# Mutating an antibody Fv against a phosphopantetheine-binding protein

The target was the phosphopantetheine-binding protein from Kribbella flavida.

Target sequence: MEHLQQTWPDAFEETVRSLLPAYPAQQPLPPDASFRSVGLDSLGIMTLVMRLQQRFAVRFPPAVVAIANFETPAAAWRTVSAALDDNS

Starting Fv, numbered sequentially along each chain: VH: EVQLVQSGPEVKKPGASIKVSCRASGYTFTSHAITWVRQAPGQGLEWMGWIIPRYGTTNSAQKFQGRVTMTTDTSTSTAYMEVRSLRSDDTAVYYCARMSDIFATSSDDDYWGQGTLVTVSS VL: DIVMTQSPLSLPVTLGQPASISCRSSRGILNSYGNNLLNWFQQRPGQSPRRLIHNASNRDSGVPDRFSGSGSRTDFTLKISRVEAEDVGVYYCMQNLALPYTFGQGTKVEIK

In silico complex, binder last:
Amino acid sequence: MEHLQQTWPDAFEETVRSLLPAYPAQQPLPPDASFRSVGLDSLGIMTLVMRLQQRFAVRFPPAVVAIANFETPAAAWRTVSAALDDNS
Amino acid sequence: EVQLVQSGPEVKKPGASIKVSCRASGYTFTSHAITWVRQAPGQGLEWMGWIIPRYGTTNSAQKFQGRVTMTTDTSTSTAYMEVRSLRSDDTAVYYCARMSDIFATSSDDDYWGQGTLVTVSS
Amino acid sequence: DIVMTQSPLSLPVTLGQPASISCRSSRGILNSYGNNLLNWFQQRPGQSPRRLIHNASNRDSGVPDRFSGSGSRTDFTLKISRVEAEDVGVYYCMQNLALPYTFGQGTKVEIK
């Protein structure tokens, strides 16, 4: 099984997978697939936001907290990355 | 019909703990967060925190962190809120409520339990 | 914390006349979807609270159309176009933009 490149650190991957326990561990997270397509409802996305803030020690401004910014693994990682850059 | 039914009133001494229950019916329990709000006699409403039953995620106001535990039992559709190390200024009516989540694009109505009076006196 | 400030705190009204309650937030409460996350609750004597208005201006189901909400950013108003006896109680604004969510102090509406 080919492990495709990751555009995010292991810490991000672990956090996302903690909310997707039925997602196969050997299967890569598709960067652009909607979290809702794999069963993560809006409360699950809110939980992801809170866990990412805790894991990366960042605080997202309310204007940033929107489903579109956390809808896919790629979108969520861009949002975390932007918050980390601001926290430099 | 959505209903939230809370446990009955309690009288406690300082230092004790109280666990208030909130049994939900008439909707899918895991589809909404449960919010806890209290109201001291003659005072306004104070937000305590919320729990997301599906994921076990909680948030509470800073003043309650360390003393308040929120849990759920999804098999009985029941939320619980425990306050430890009770003080006299914890005397209040404690409400559970189902409210729209913060991402909700729907205009779901809120539903409140009847309230649970907790009296803390020596 | 976002502080919510209501005025007046006590509002004696005459039946059949309009009433207006102001609520100001210590900062803007607009979310990324363009909604002001301001709620209005009514608590009749001896009863649990009930939400009347969400997103600043949207009435909840079963709320009479004499209740309306308006405002944006930091300044919000609840209006009752013609006060009825059943409208006696305490009214609270609440923001749910930022944790911890916070209520205003309440406005007691009573018939004079």

Nothing here was measured experimentally; all structures and binding effects are computational predictions.

## Heavy R54->F

Heavy R54, in CDR-H2, formed a salt bridge with target D41. When R54->F was introduced, predicted binding declined sharply. The variant could not be placed reliably on the target, probably because phenylalanine offered the aspartate no countercharge.

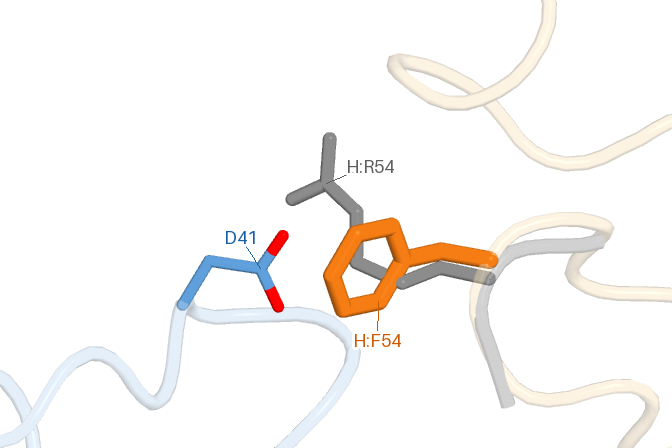
Heavy R54->F is overlaid on the earlier pose near target D41, with the old side chain gray, the new one orange and the target blue. The close-ups each come from a single predicted structure, whose polar contacts are dashed; the text counts only contacts that most of the models share.

## Heavy I52->V and T57->I

Heavy I52 rested against target L43, while heavy T57 hydrogen-bonded to target T47 and touched M50. After I52->V and T57->I, the modelled interface was much less stable, with no dependable pose. Valine shortens a hydrophobic contact and isoleucine removes a hydroxyl, so either could have been responsible.

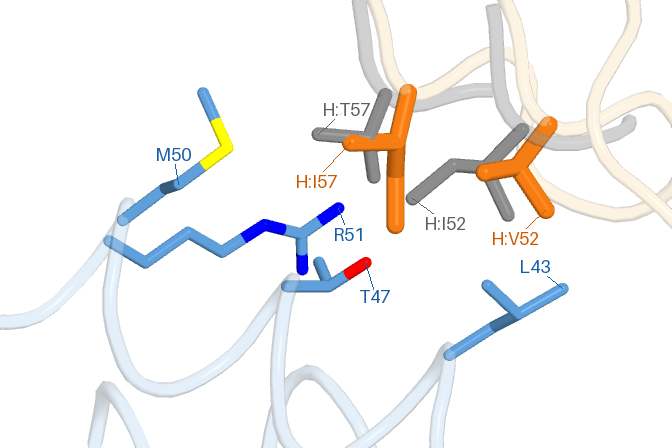
Heavy I52->V and T57->I are superimposed on the earlier pose beside target L43, T47, M50 and R51.

## Heavy R54->K

The CDR-H2 mutation heavy R54->K, replacing the arginine paired with target D41, left predicted binding about as it was. Lysine kept the salt bridge, suggesting that positive charge mattered more than arginine's shape. The starting sequence remained the working design.

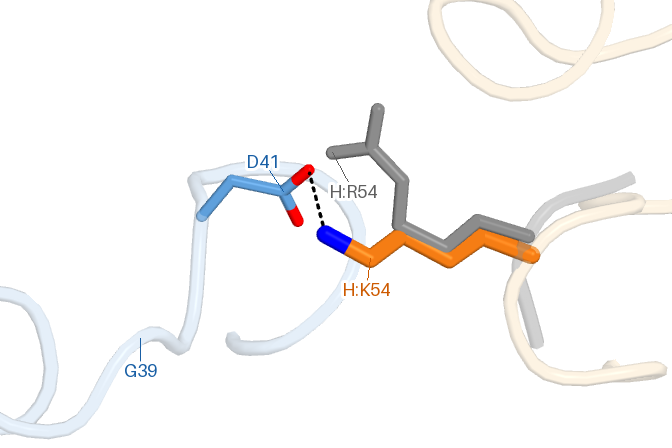
Heavy R54->K is shown with target G39 and D41.

## Heavy F103->Y and S106->Y

Heavy F103, in CDR-H3, nestled among target S42, I45, M46, V65, A66 and I67; heavy S106 had no consistent partner. When both became tyrosine, predicted binding fell steeply and no clear pose emerged. Burying a hydroxyl at 103 or adding bulk at 106 may have been costly.

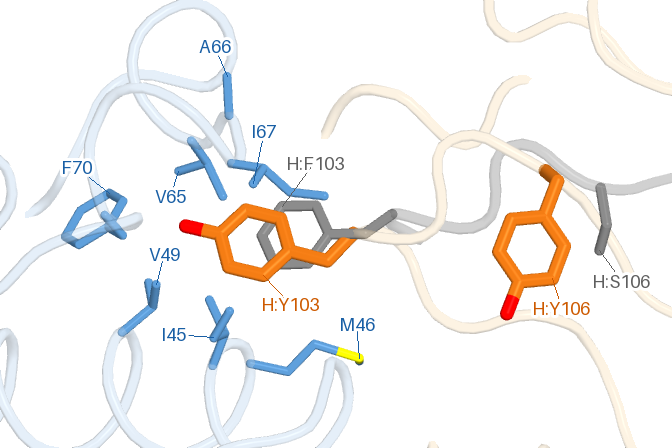
Heavy F103->Y and S106->Y appear with target I45, M46, V49, V65, A66, I67 and F70.

## Heavy Y55->N and F103->Y

Heavy Y55 lay across target L19, L40, D41, L43, G44 and T47, hydrogen-bonding to D41, while heavy F103 covered the patch around target I45. After Y55->N and F103->Y, the computed interface was far less stable and its geometry uncertain. Asparagine probably could not cover the same surface as a ring, though the second mutation clouded that reading.

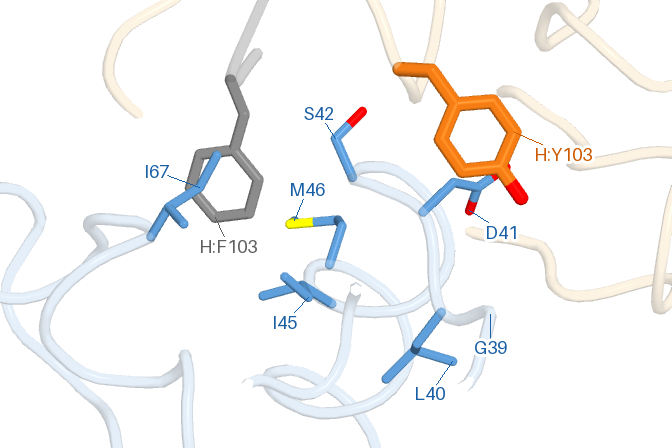
Heavy F103->Y is laid onto the earlier pose with target G39, L40, D41, S42, I45, M46 and I67.

## Heavy H32->D and Y55->H

Heavy H32, in CDR-H1, only grazed target L43, part of the broad surface under heavy Y55. The pair H32->D and Y55->H greatly weakened predicted binding, leaving no trustworthy pose. Histidine may have been too small and polar, or the aspartate unwelcome near a leucine.

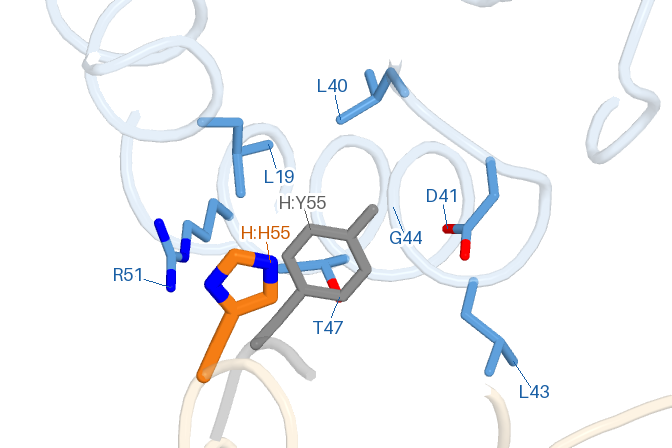
Heavy Y55->H is overlaid on the earlier pose among target L19, L40, D41, L43, G44, T47 and R51.

## Light Y33->F

Light Y33, in CDR-L1, hydrogen-bonded to the backbone of target I67. When Y33->F was introduced, predicted binding declined. The ring touched I67 without that bond, and heavy Y55 lost contact with target L40. Since only a hydroxyl had been removed, the backbone bond likely mattered.

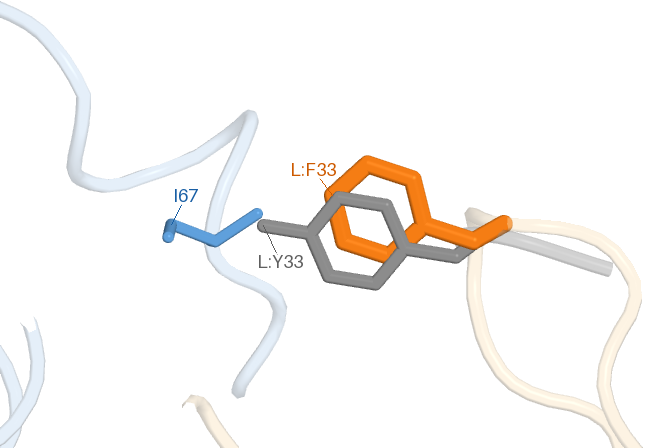
Light Y33->F is shown at target I67, with the old binder laid onto the new pose.

## Light L97->Y and L99->F

In CDR-L3, light L97 leaned on target P62, while light L99 made no lasting contact. After L97->Y and L99->F, the modelled interface was more stable, and both entered the working design. Y97 still met P62, F99 remained unengaged, and heavy Y55 lost target L40. Aromatic rings often stack well on proline, but the contacts did not clearly explain the gain.

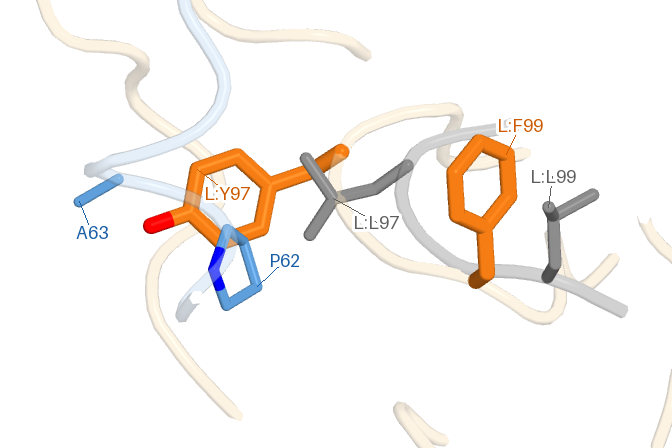
Light L97->Y and L99->F appear with target P62 and A63.

## Heavy F103->Y and light Y33->S

Heavy F103 occupied its largely hydrophobic patch, and light Y33 touched target A66 while bonding to the I67 backbone. Together, heavy F103->Y and light Y33->S weakened predicted binding and were dropped.

Y103 kept the same partners, so tyrosine could fit there, whereas S33 lost steady contact, probably for lack of reach. Target M46 also traded heavy I52 and I102 for heavy D101. Either mutation could have contributed.

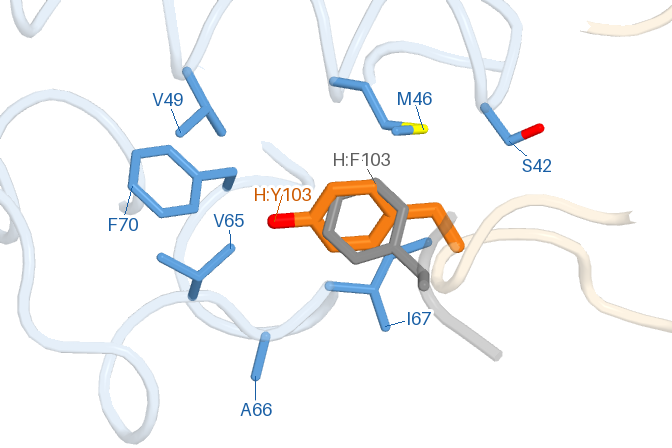
Heavy F103->Y is shown among target S42, M46, V49, V65, A66, I67 and F70.

## Heavy D101->K and light S32->R

Heavy D101 hydrogen-bonded to target S42, and light S32 brushed target A63 and A66. When D101->K and S32->R entered together, predicted binding dropped sharply, with no reliable placement. Long, positive side chains may have been hard to accommodate beside these small, uncharged residues.

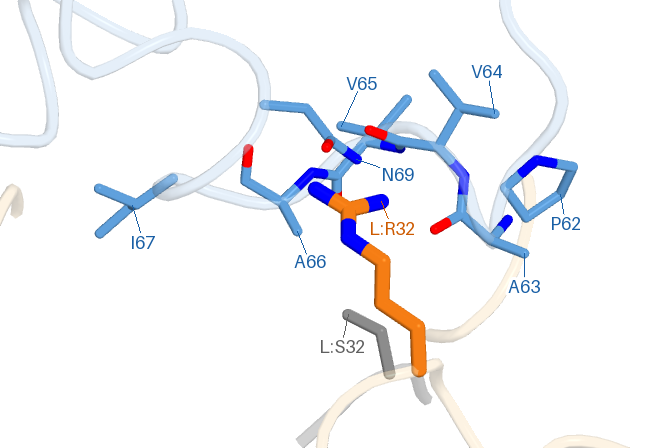
Light S32->R is superimposed on the earlier pose with target P62 through I67 and N69.

## Heavy I52->M and Y55->L

Heavy I52 now contacted target L43 and M46; heavy Y55 covered target L19, L43, G44 and T47 and bonded to D41. After I52->M and Y55->L, the computed interface was much less stable and the pose unresolved. Both replacements were hydrophobic, suggesting that shape or the tyrosine hydroxyl also counted.

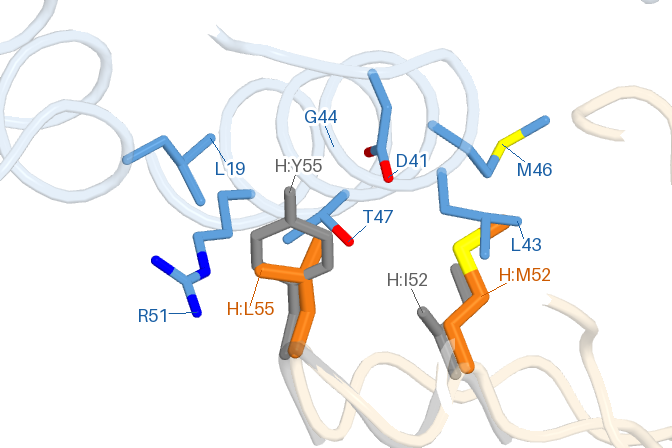
Heavy I52->M and Y55->L are laid onto the earlier pose with target L19, D41, L43, G44, M46, T47 and R51.

## Heavy W50->F and Y55->K

Heavy W50 pressed against target M46, and heavy Y55 lay along the same target helix. The CDR-H2 pair W50->F and Y55->K greatly weakened predicted binding. No convincing pose remained, perhaps because both mutations took away aromatic surface.

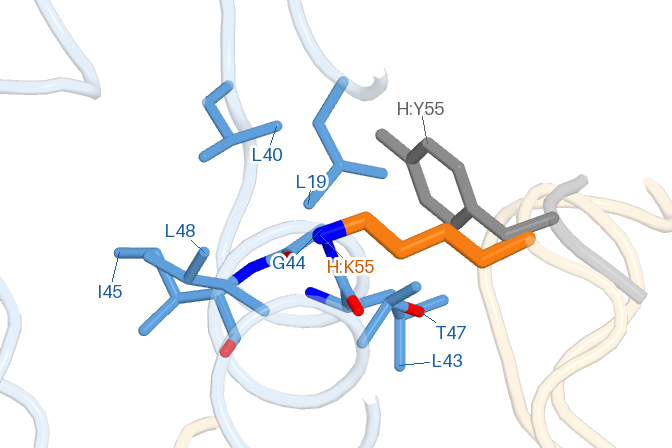
Heavy Y55->K is overlaid on the earlier pose near target L19, L40, L43, G44, I45, T47 and L48.

## Heavy A33->E and R54->K

Heavy A33 skimmed target L43, and heavy R54 paired with target D41. When A33->E and R54->K were introduced, predicted binding improved, and both joined the working design. K54 preserved the salt bridge, while E33 still scarcely reached L43. Lysine alone had been neutral in the starting design, which pointed toward glutamate or the combination, but the contacts offered no mechanism.

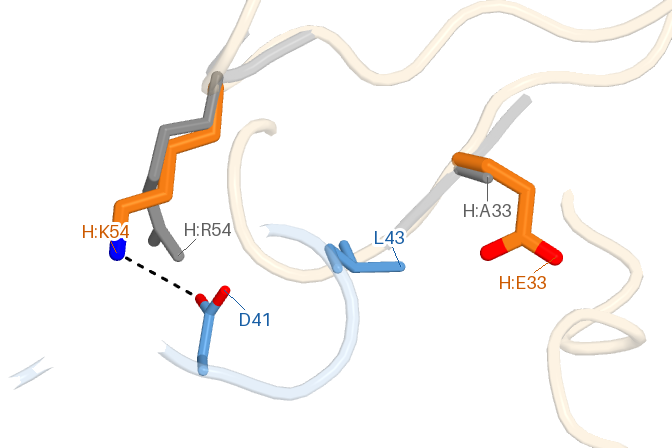
Heavy A33->E and R54->K appear with target D41 and L43.

## Light Y33->D

Light Y33 still bonded to the backbone of target I67. After Y33->D, the modelled interface was more stable, and the mutation was kept.

D33 touched target A66 and hydrogen-bonded to the backbones of I67 and A68. Light S32 and Y97 also gained bonds to the target A63 backbone. A carboxylate suits the exposed amides at the start of a helix, and the shorter side chain may have let the light chain settle closer.

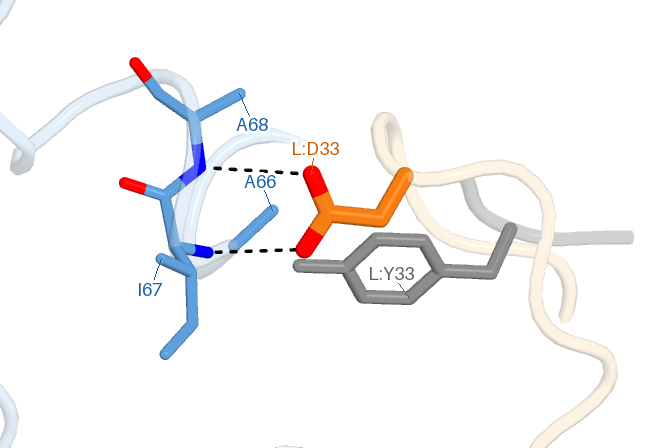
Light Y33->D is shown with target A66, I67 and A68.

## Heavy D101->L and light S32->N

By now heavy D101 had no persistent target contact, while light S32 bonded to the target A63 backbone. Combining D101->L with S32->N strengthened predicted binding, and both were carried forward.

L101 made no steady contact either. N32 kept the backbone-to-backbone bond, rested against A63 and added a hydrogen bond to target N69; light N31 also reached A63. Asparagine's longer polar reach was a plausible explanation, although neither mutation was tested alone.

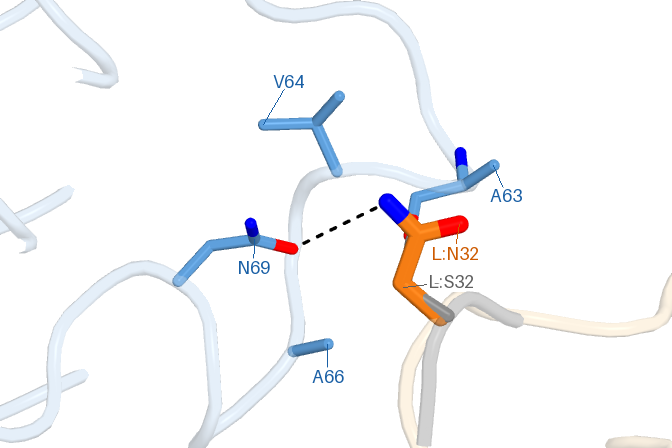
Light S32->N appears with target A63, V64, A66 and N69.

## Light N32->D and D33->V

Light N32 bonded to target A63 and N69, and light D33 to the target I67 and A68 backbones. When N32->D and D33->V were introduced, predicted binding declined, so the working design stood. D32 held A63 and touched target V64 but lost N69, while V33 touched only target A66. The extra nonpolar character apparently could not repay the lost hydrogen bonds.

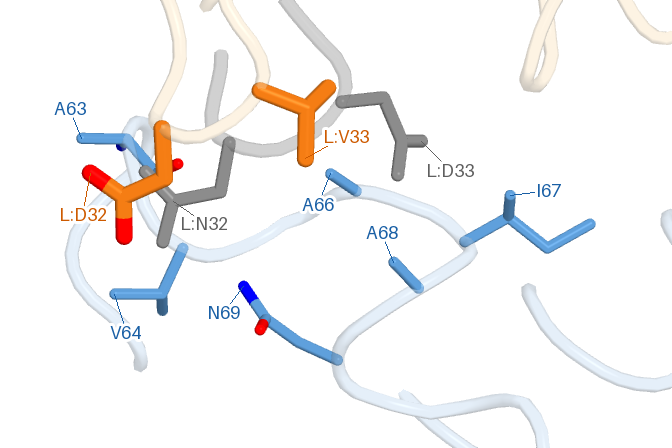
Light N32->D and D33->V are shown with target A63, V64, A66, I67, A68 and N69.

## The resulting design and what the predictions favored

The best design combined heavy A33->E, R54->K and D101->L with light S32->N, Y33->D, L97->Y and L99->F. It was predicted to bind far better than the start, with a confidently modelled interface.

Final sequence: VH: EVQLVQSGPEVKKPGASIKVSCRASGYTFTSHEITWVRQAPGQGLEWMGWIIPKYGTTNSAQKFQGRVTMTTDTSTSTAYMEVRSLRSDDTAVYYCARMSLIFATSSDDDYWGQGTLVTVSS VL: DIVMTQSPLSLPVTLGQPASISCRSSRGILNNDGNNLLNWFQQRPGQSPRRLIHNASNRDSGVPDRFSGSGSRTDFTLKISRVEAEDVGVYYCMQNYAFPYTFGQGTKVEIK

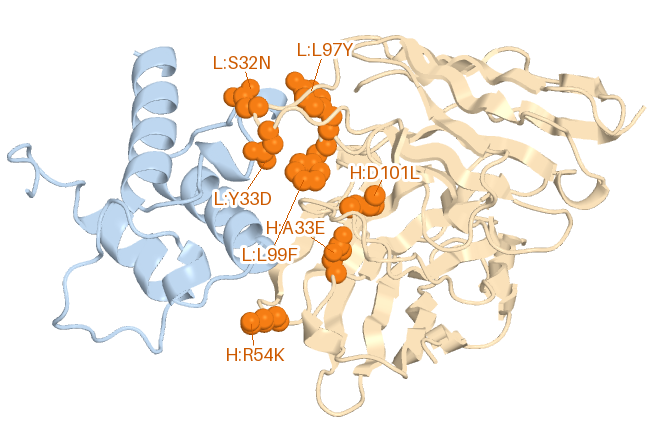
The final complex shows the target in pale blue, the binder in pale orange and the mutated side chains as orange spheres.

On the heavy chain, the predictions favored aromatic and hydrophobic coverage of the target helix around L43 and M46, supplied by W50, I52, Y55, I102 and F103. Alongside these, heavy T57 offered a hydroxyl to target T47, and either lysine or arginine at heavy 54 balanced target D41.

On the light chain, they favored compact hydrogen-bonding residues: N32 for target A63 and N69, and D33 for the target I67 and A68 backbone, with light Y97 against target P62 and A63.

The predictions argued against removing the charge at heavy 54 or the backbone bonding at light 33. Every variant replacing heavy Y55 or F103 also fared worse, as did the one adding positive charges at heavy 101 and light 32, though those warnings all came from paired mutations.